The starting design was a 67-residue minibinder, two helices joined by a short loop, lying against a mostly helical face of a Bacteroidota endoribonuclease. All structures here were modeled, and every binding outcome is a prediction drawn from them, not a measurement.

Target sequence: MVVKKYILKTISALDGHYNAASVGDAVYYSKLAIIELCGWIESSMDDIVQHFADRKLKTASYQRIFRKEIKGKNYGFEYETNFRKMMHQTIGLHNMESIEVKLDRSGQIAILLAELNALKLLRNDAAHTHIDATKTYQAPSVTKAQLLRIYPILKEIDREVKAIR

Starting binder: GRLARIRAQLALLRALLRRAERREEKADENPGKSDDRRALLEEYRKILEFLLKKLAAEAAREERREQ

The two are predicted to dock like this:
């Protein structure tokens, strides 16, 4: 199940520390929030497909194949090369097409793509910048707003996947 | 007060460090994983260790001041 409680608490706490920190230290709380959100997105995407696999795959051998060859080979949160590919491999092209058509009508796919692309750039920048107070990053409150835009979309996808016969 | 706030900060950062260590263990179990993921986890851990060290020193100073 896609849930936001722990990540919402974590980012809110990091925002509190950000606001209380010196200017030089505040940047670290911003980086931590970005990295935590990205990790939550990856875990949520994995959970969506794992819930389907748990329901549909009956043998330990096929569960192991799923974990190693599908989940284990689709790490990251980029829509096309990670999530969509993993979904194609898990629920099939027909079921994914149906979900995407529905979400595209409501504009949710466009929002998801924009937010994931923005977070990919931020995460890559955060991963390759030395621990250094001279670079600025978005406040954790901005990261929290991104969470609140992404969460309902991932939750809807989770719901649609759970409805697949 | 101030000491309670610092202790709450330490508790959060320690919880995040344990999560980062678990992520690194899982990454090591799958050596074909992206180098970018390892770099991200290493940077995350370095930030946490830096902040923990700094806040632990501040807590120790605050404990002495309140005694």
């Amino acid at each position: 199940m896609v849930v936001k409680k722990y990540i919402l608490k974590t980012i809110s706490a990091l925002d509190g520390h950000y606001n209380a920190a010196s200017v030089g230290d505040a940047v670290y709380y911003s980086k931590l929030a970005i990295i935590e959100l990205c990790g939550w997105i990856e875990s949520s995407m994995d959970d969506i497909v794992q819930h389907f696999a748990d329901r549909k795959l009956k043998t330990a051998s096929y569960q192991r194949i799923f974990r190693k060859e599908i989940k284990g080979k689709n790490y990251g949160f980029e829509y096309e090369t990670n999530f969509r590919k993993m979904m194609h491999q898990t629920i099939g092209l027909h079921n994914m097409e149906s979900i995407e058509v529905k979400l595209d009508r409501s504009g949710q796919i466009a929002i998801l793509l924009a937010e994931l692309n923005a977070l990919k750039l931020l995460r890559n920048d955060a991963a390759h910048t030395h621990i250094d107070a001279t670079k600025t990053y978005q406040a954790p409150s901005v990261t929290k707003a991104q969470l609140l835009r992404i969460y309902p979309i991932l939750k809807e996808i989770d719901r649609e996947v759970k409805a697949i016969r | 007060g101030r000491l309670a706030r610092i202790r709450a900060q330490l508790a959060l950062l320690r919880a995040l460090l344990r999560r980062a260590e678990r992520r690194e263990e899982k990454a090591d179990e799958n050596p074909g994983k992206s180098d970018d993921r390892r770099a991200l986890l290493e940077e995350y851990r370095k930030i946490l260790e830096f902040l923990l060290k700094k806040l632990a020193a501040e807590a120790a100073r605050e404990e002495r001041r309140e005694q």

The binder's first helix ran from target H17, held by Q9, to target E36, met by L16, R19 and R23. Its loop rested against target Y75. Its second helix laid Y44, I47, L48, F50 and L51 over a hydrophobic patch around target Y28, Y29, L32 and I35. Each variant was built on the best design so far, the parent sequence.

## Variant 1: R37K + L51W

Binder R37 formed a salt bridge with target E42, while L51 nestled against target Y28 and Y29. The predicted effect of these swaps on the binder's hold: much looser.

No reliable pose emerged, so there were no new contacts to read. Tryptophan may have been too bulky beside the tyrosines, though the lysine could also have contributed.

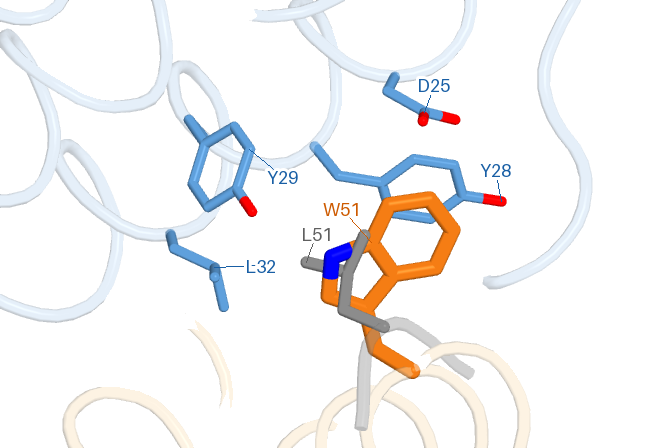
L51W near target D25, Y28, Y29 and L32, with the old side chain gray, the new one orange and target residues blue. Here and below, any dashes link polar atoms that lie close in one sampled model; the text goes by what most predictions agree on, which may be fewer bonds.

## Variant 2: L40I + L51Y

Binder L40 touched target I35, R123 and A127, and L51 again started against the target's tyrosines. So here's the deal with this variant: it was predicted to bind far worse.

Its placement was uncertain too. Both variants put an aromatic ring at binder position 51, suggesting that leucine fitted better, although neither tested that swap alone.

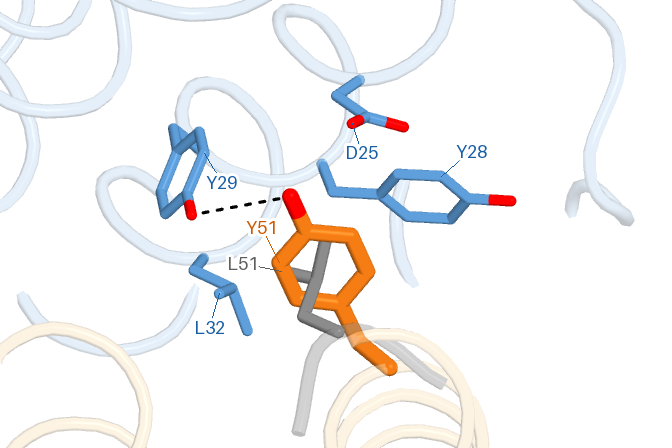
L51Y beside target D25, Y28, Y29 and L32.

## Variant 3: Y44E + F50Y

Binder Y44 lay across target L32, I35 and E36, hydrogen bonding to the last, and F50 touched target Y28 and I131. The computed verdict was that the pair strengthened binding, making this the parent sequence.

Y50 kept target Y28 and added a hydrogen bond to target D25, while L40 picked up target A126. E44 touched target I35 but sat near the like-charged target E36. The new hydroxyl may have outweighed that repulsion, or shedding bulk at position 44 may have helped the helix settle.

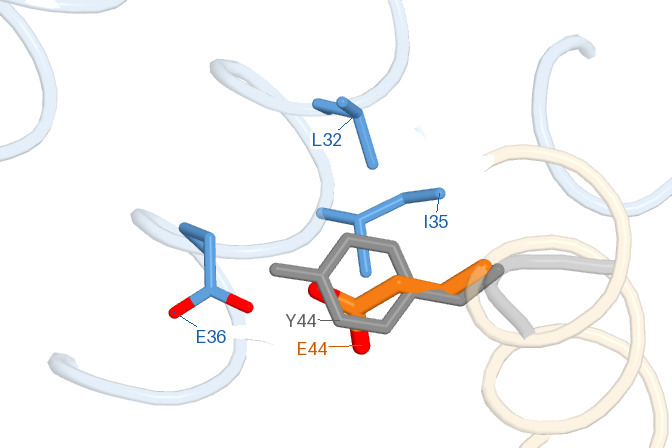
Y44E against target L32, I35 and E36.

## Variant 4: R23H + E43H + I47F

Binder R23 and E43 made salt bridges with target E36 and K31 respectively, and I47 sat among target Y28, K31 and L32. Compared with the parent sequence, these swaps produced much looser predicted binding.

The complex could not be modeled with confidence. Histidine, being mostly neutral, would replace either charge poorly, and phenylalanine might have crowded the patch. Any of these could have been responsible.

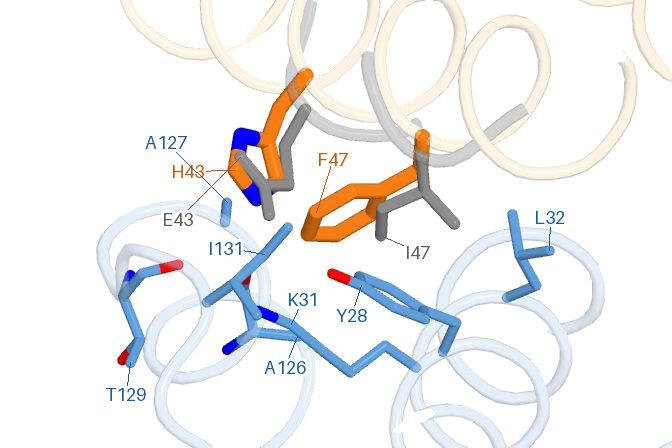
I47F and E43H among target Y28, K31, L32, A127 and I131.

## Variant 5: N30R + G32V + L40A

Binder N30, ending the first helix, hydrogen bonded to the backbone of target G72. G32 in the loop had no lasting contact, and L40 touched target I35, R123, A126 and A127. Grafting these swaps onto the parent sequence improved its predicted grip, and they were carried forward.

R30 formed a salt bridge with target D46 and lay along target G72 and Y75, despite the nearby positive charge of target K71. V32 found no steady partner, and A40 kept only target R123. Binder D36 gained hydrogen bonds to target N124 and H128, perhaps because the smaller alanine let that end of the helix approach.

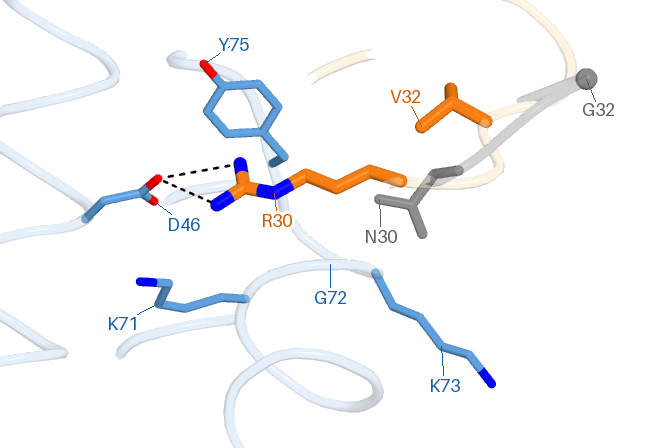
N30R and G32V near target D46, K71, G72 and Y75.

## Variant 6: E44W + K54A

Binder E44 touched target L32 and I35, and K54 paired with target D25. The effect on the modeled hold: far looser.

W44 recovered contacts like those of the original tyrosine, including a hydrogen bond to target E36, but A54 no longer reached the target. Binder R37 also left target E42 and sat near the positive target R123. The lost salt bridge was a plausible cause, as was the bulk of tryptophan.

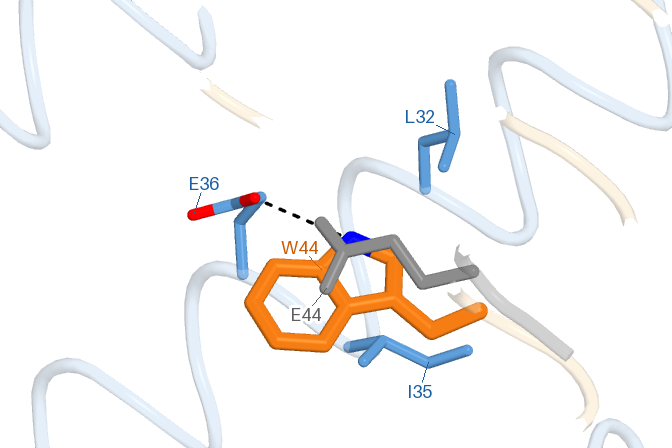
E44W against target L32, I35 and E36.

## Variant 7: Q9I + L16V + E44D

Binder Q9 hydrogen bonded to target H17, L16 touched target L14 and E36, and E44 leaned on target L32 and I35. Here the prediction was much worse binding.

I9 still touched target H17 but could not hydrogen bond to it, V16 lost target L14, and D36 let go of target N124. D44 gained a salt bridge to target R123 while losing target L32. That new charge pair apparently could not repay the losses.

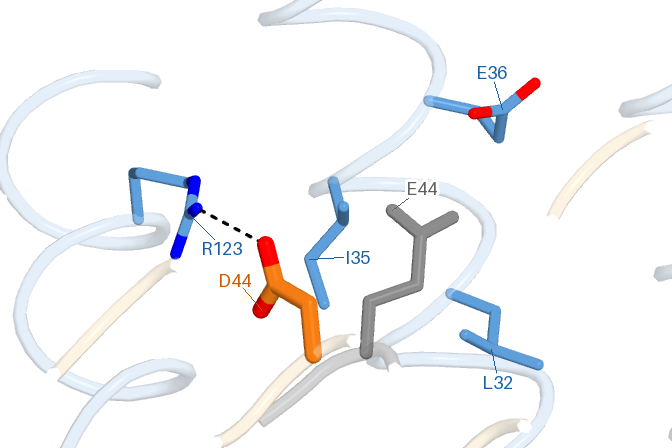
E44D with target L32, I35, E36 and R123.

## Variant 8: A27Q + R37A

Binder A27 had no regular partner, while R37 rested against target E42 and Y75. The modeling suggested that these swaps strengthened binding, so both joined the parent sequence.

Q27 only grazed target E42 and Y75, and A37 only brushed target Y75 and R123. Elsewhere, R30 gained a hydrogen bond to the backbone of target K71, S34 met target Y75, and E44 met target E36. The benefit may have been indirect, with removal of a long, positive side chain near target R123 letting its neighbors settle.

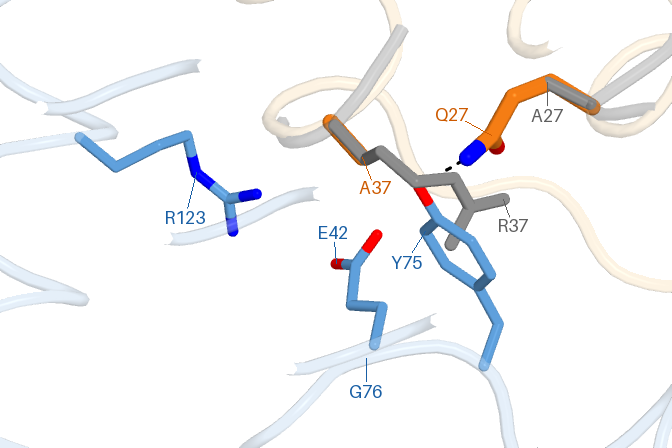
R37A and A27Q near target E42, Y75 and R123.

## Variant 9: R5F + D36N

Binder R5 made no consistent contact, and D36 hydrogen bonded to target N124 and H128. Set against the parent sequence, the pair produced roughly equivalent predicted binding and was not kept.

F5 reached target H17 and A20, and Q9 gained a hydrogen bond to target Y29. N36 kept the bond to target H128 but merely touched target N124. Small gains and losses may have canceled.

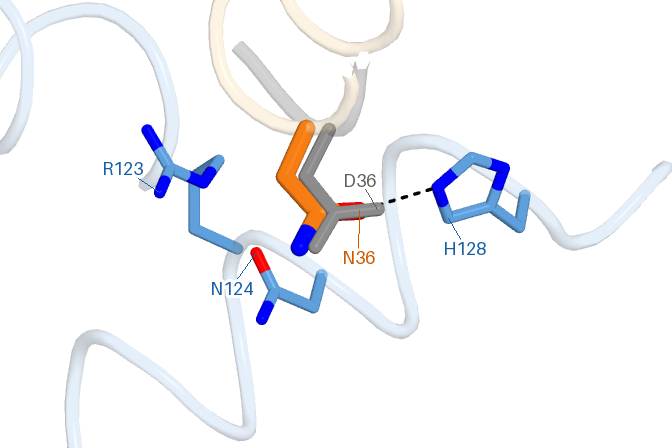
D36N beside target R123, N124 and H128.

## Variant 10: L12D + Y50R

Binder L12 covered target A13 and L14, while Y50 touched target Y28 and hydrogen bonded to target D25. Adding these swaps left the predicted grip about the same, and the parent sequence stood.

D12 took over from Q9 in hydrogen bonding to target H17. R50 still lay against target Y28, without the bond to target D25. Arginine's long side chain may have stood in for the ring, so tyrosine did not appear indispensable.

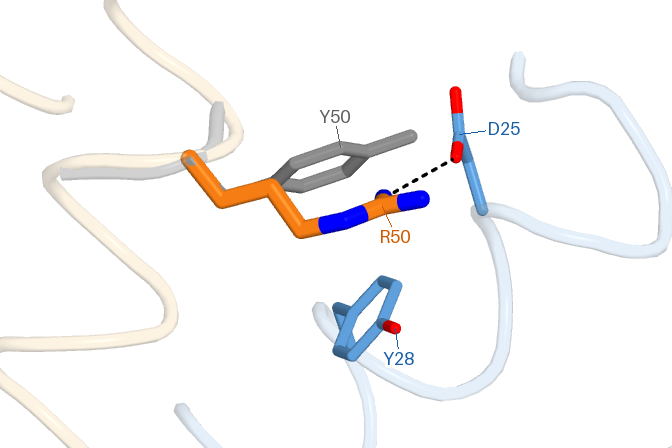
Y50R beside target D25 and Y28.

## Variant 11: R19Q + L51D

Binder R19 touched target Y6 and paired with target E36, and L51 sat against target Y28 and Y29. The expected effect on the binder's hold: much looser.

The binder adopted a different pose, with Q19 hydrogen bonding to target R123 and the backbone of target I35, and D51 to target H130. Removing a salt bridge from one helix while charging a hydrophobic contact on the other probably undermined the original arrangement.

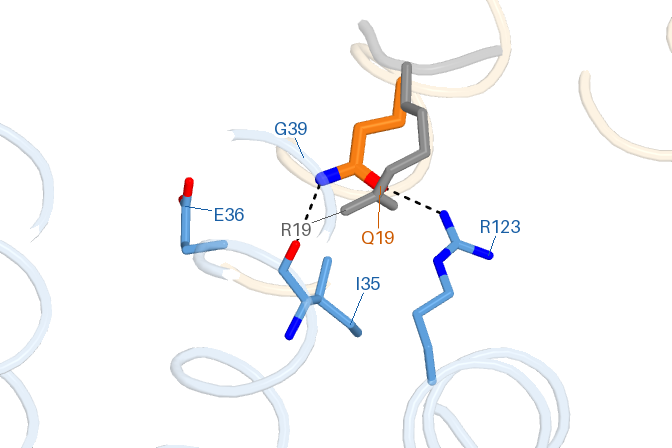
R19Q near target I35, E36, G39 and R123, with the old binder laid onto the new pose.

## Variant 12: L16K + R30N

Binder L16 touched target T10, L14 and E36, while R30 engaged target D46, Y75 and the K71 backbone. The story with this variant was far weaker predicted binding.

K16 gained a salt bridge to target E36 and a hydrogen bond to target T10 but lost target L14. N30 only skimmed target G72 and Y75. The new polar contacts seemingly could not replace leucine's hydrophobic fit and arginine's reach.

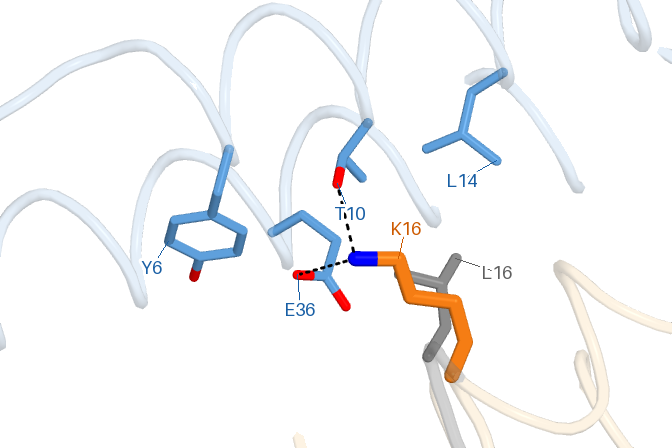
L16K among target Y6, T10, L14 and E36.

## Variant 13: R5F + Q9R + D36N

Binder R5 had no steady partner, Q9 hydrogen bonded to target H17, and D36 to target N124 and H128. The prediction was that this set weakened binding greatly.

Only Q9R separated it from the neutral variant 9, which implicated arginine in this background. R9 still hydrogen bonded to target H17 and N36 behaved as before, but F5 no longer settled on the target. The contacts did not explain so large a drop; arginine's size or charge may have been unwelcome.

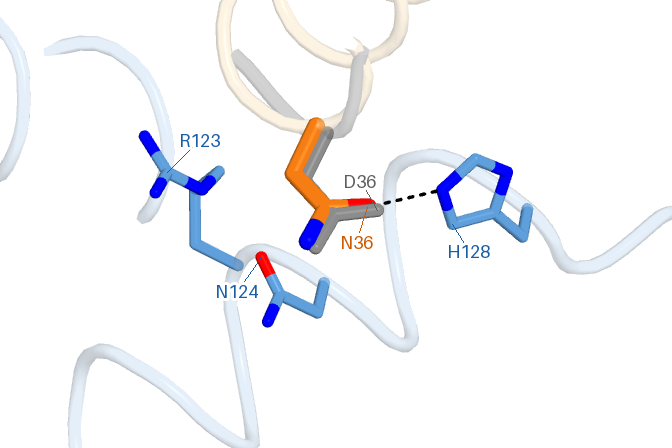
D36N with target R123, N124 and H128.

## Variant 14: S34E + A39S

Binder S34 in the loop touched target Y75, and A39 just brushed target A127 and H128. Compared with the parent sequence, these swaps gave about equal computed binding and were left behind.

E34 added a salt bridge to target K120 and a backbone hydrogen bond to target Y75, while S39 stayed peripheral. K26 paired with target D46, but R30 lost its bond to target K71. Exposed salt bridges compete with water, which may explain the lack of net gain.

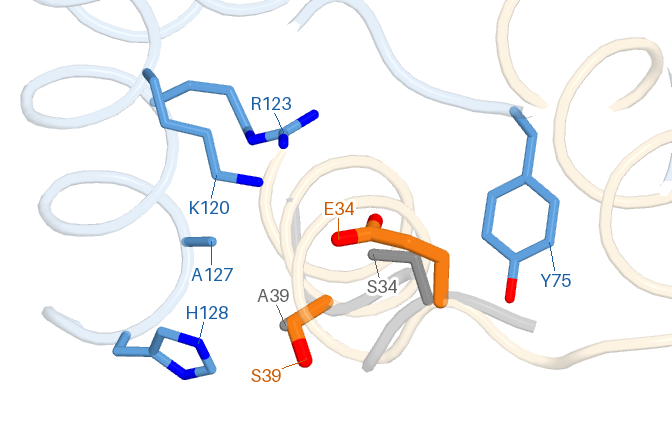
S34E and A39S near target Y75, K120, A127 and H128.

## Variant 15: P31G + A39G

Binder P31 in the loop rested on target G72 and K73, and A39 lay at the edge of target A127 and H128. Grafting both glycines onto the parent sequence improved its modeled grip, and they were kept.

G31 had no lasting contact and G39 scarcely reached target A127. However, K26 formed a salt bridge with target D46, and R30 hydrogen bonded to the backbone of target N74, though it again neared the charge of target K71. Extra backbone freedom may have let the end of the first helix seat better.

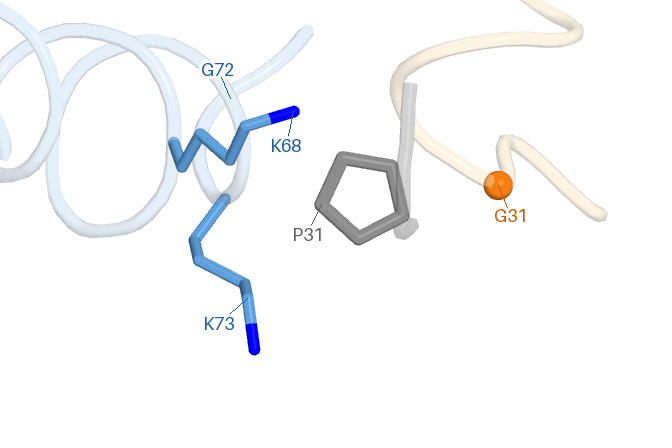
P31G near target K68, G72 and K73.

## Variant 16: R23W + L41I + E43D

Binder R23 paired with target E36 and touched target G39, L41 grazed target I35, and E43 paired with target K31. The predicted effect on the hold: looser.

W23 lay against target E36 and G39 without a salt bridge, whereas I41 and D43 preserved the old contacts. K26 lost its pairing with target D46, and R30 and Y50 lost hydrogen bonds to target N74 and D25. The missing charge at position 23 was a likely contributor, though it was not isolated.

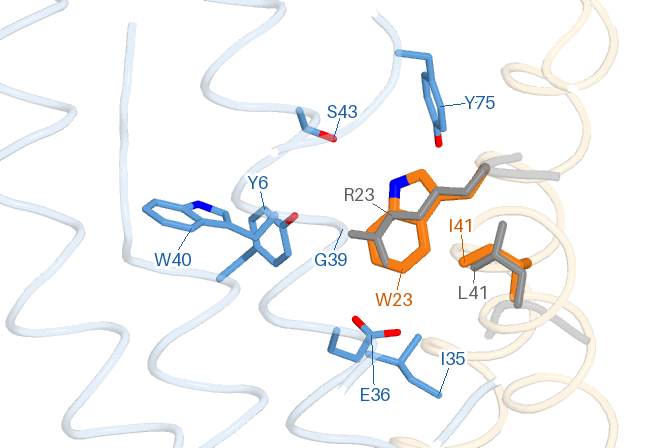
R23W and L41I near target I35, E36, G39 and W40.

## Variant 17: D36L + Y50W

Binder D36 hydrogen bonded to target N124 and H128, and Y50 to target D25 while touching target Y28. The deal with this pair: it was expected to bind much worse.

L36 still touched target N124 and W50 target Y28, but their hydrogen bonds were gone, as were Q9's bond to target H17 and K26's bridge to target D46. Since variant 10 tolerated losing the bond to target D25, suspicion fell on leucine in a polar site, or on tryptophan's bulk.

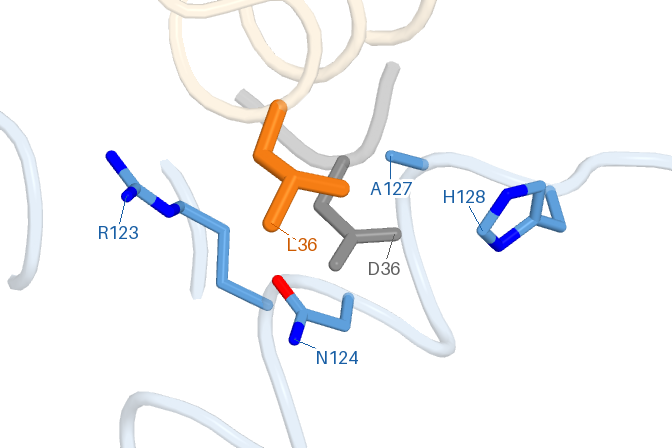
D36L beside target R123, N124, A127 and H128.

## What the predictions favored

The best design was variant 15, predicted to bind far better than the start, with a confidently modeled interface. It carried A27Q + N30R + P31G + G32V + R37A + A39G + L40A + Y44E + F50Y.

Final binder: GRLARIRAQLALLRALLRRAERREEKQDERGVKSDDARGALEEERKILEYLLKKLAAEAAREERREQ

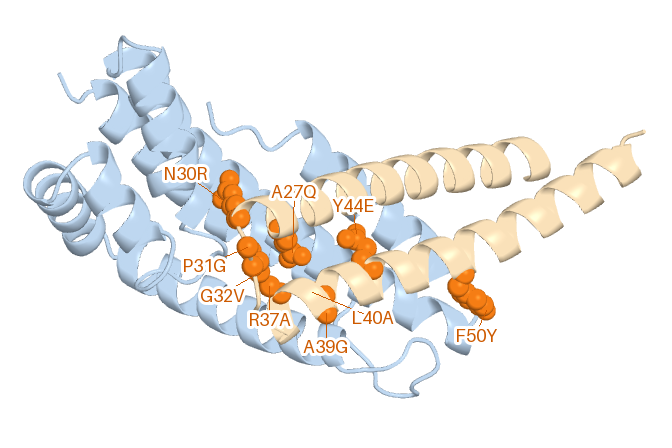
The final complex, with the target pale blue, the binder pale orange and side chains changed from the start as orange spheres.

Because swaps came in groups, most preferences for single positions are inferences. Along the binder's first helix, the predictions favored glutamine at 9 for target H17, leucine at 16 for target L14, and positive side chains facing the acids: R19 and R23 for target E36, K26 and R30 for target D46. Around the turn they favored small residues at 31, 37, 39 and 40, with Q27 and V32 ending up against target Y75.

On the second helix, they favored a hydrogen-bonding side chain at 36 for target N124 and H128, and aliphatic I47, L48 and L51 over target Y28, Y29 and L32. Binder E43 and K54 flanked that patch, pairing with target K31 and D25. Glutamate at 44 and tyrosine at 50 did well together.

The swaps to avoid, by these predictions, were arginine at binder position 9 and, less certainly, aromatics at 47 or 51, an acid at 51, leucine at 36, and anything removing the salt bridges to target D25, E36 or D46.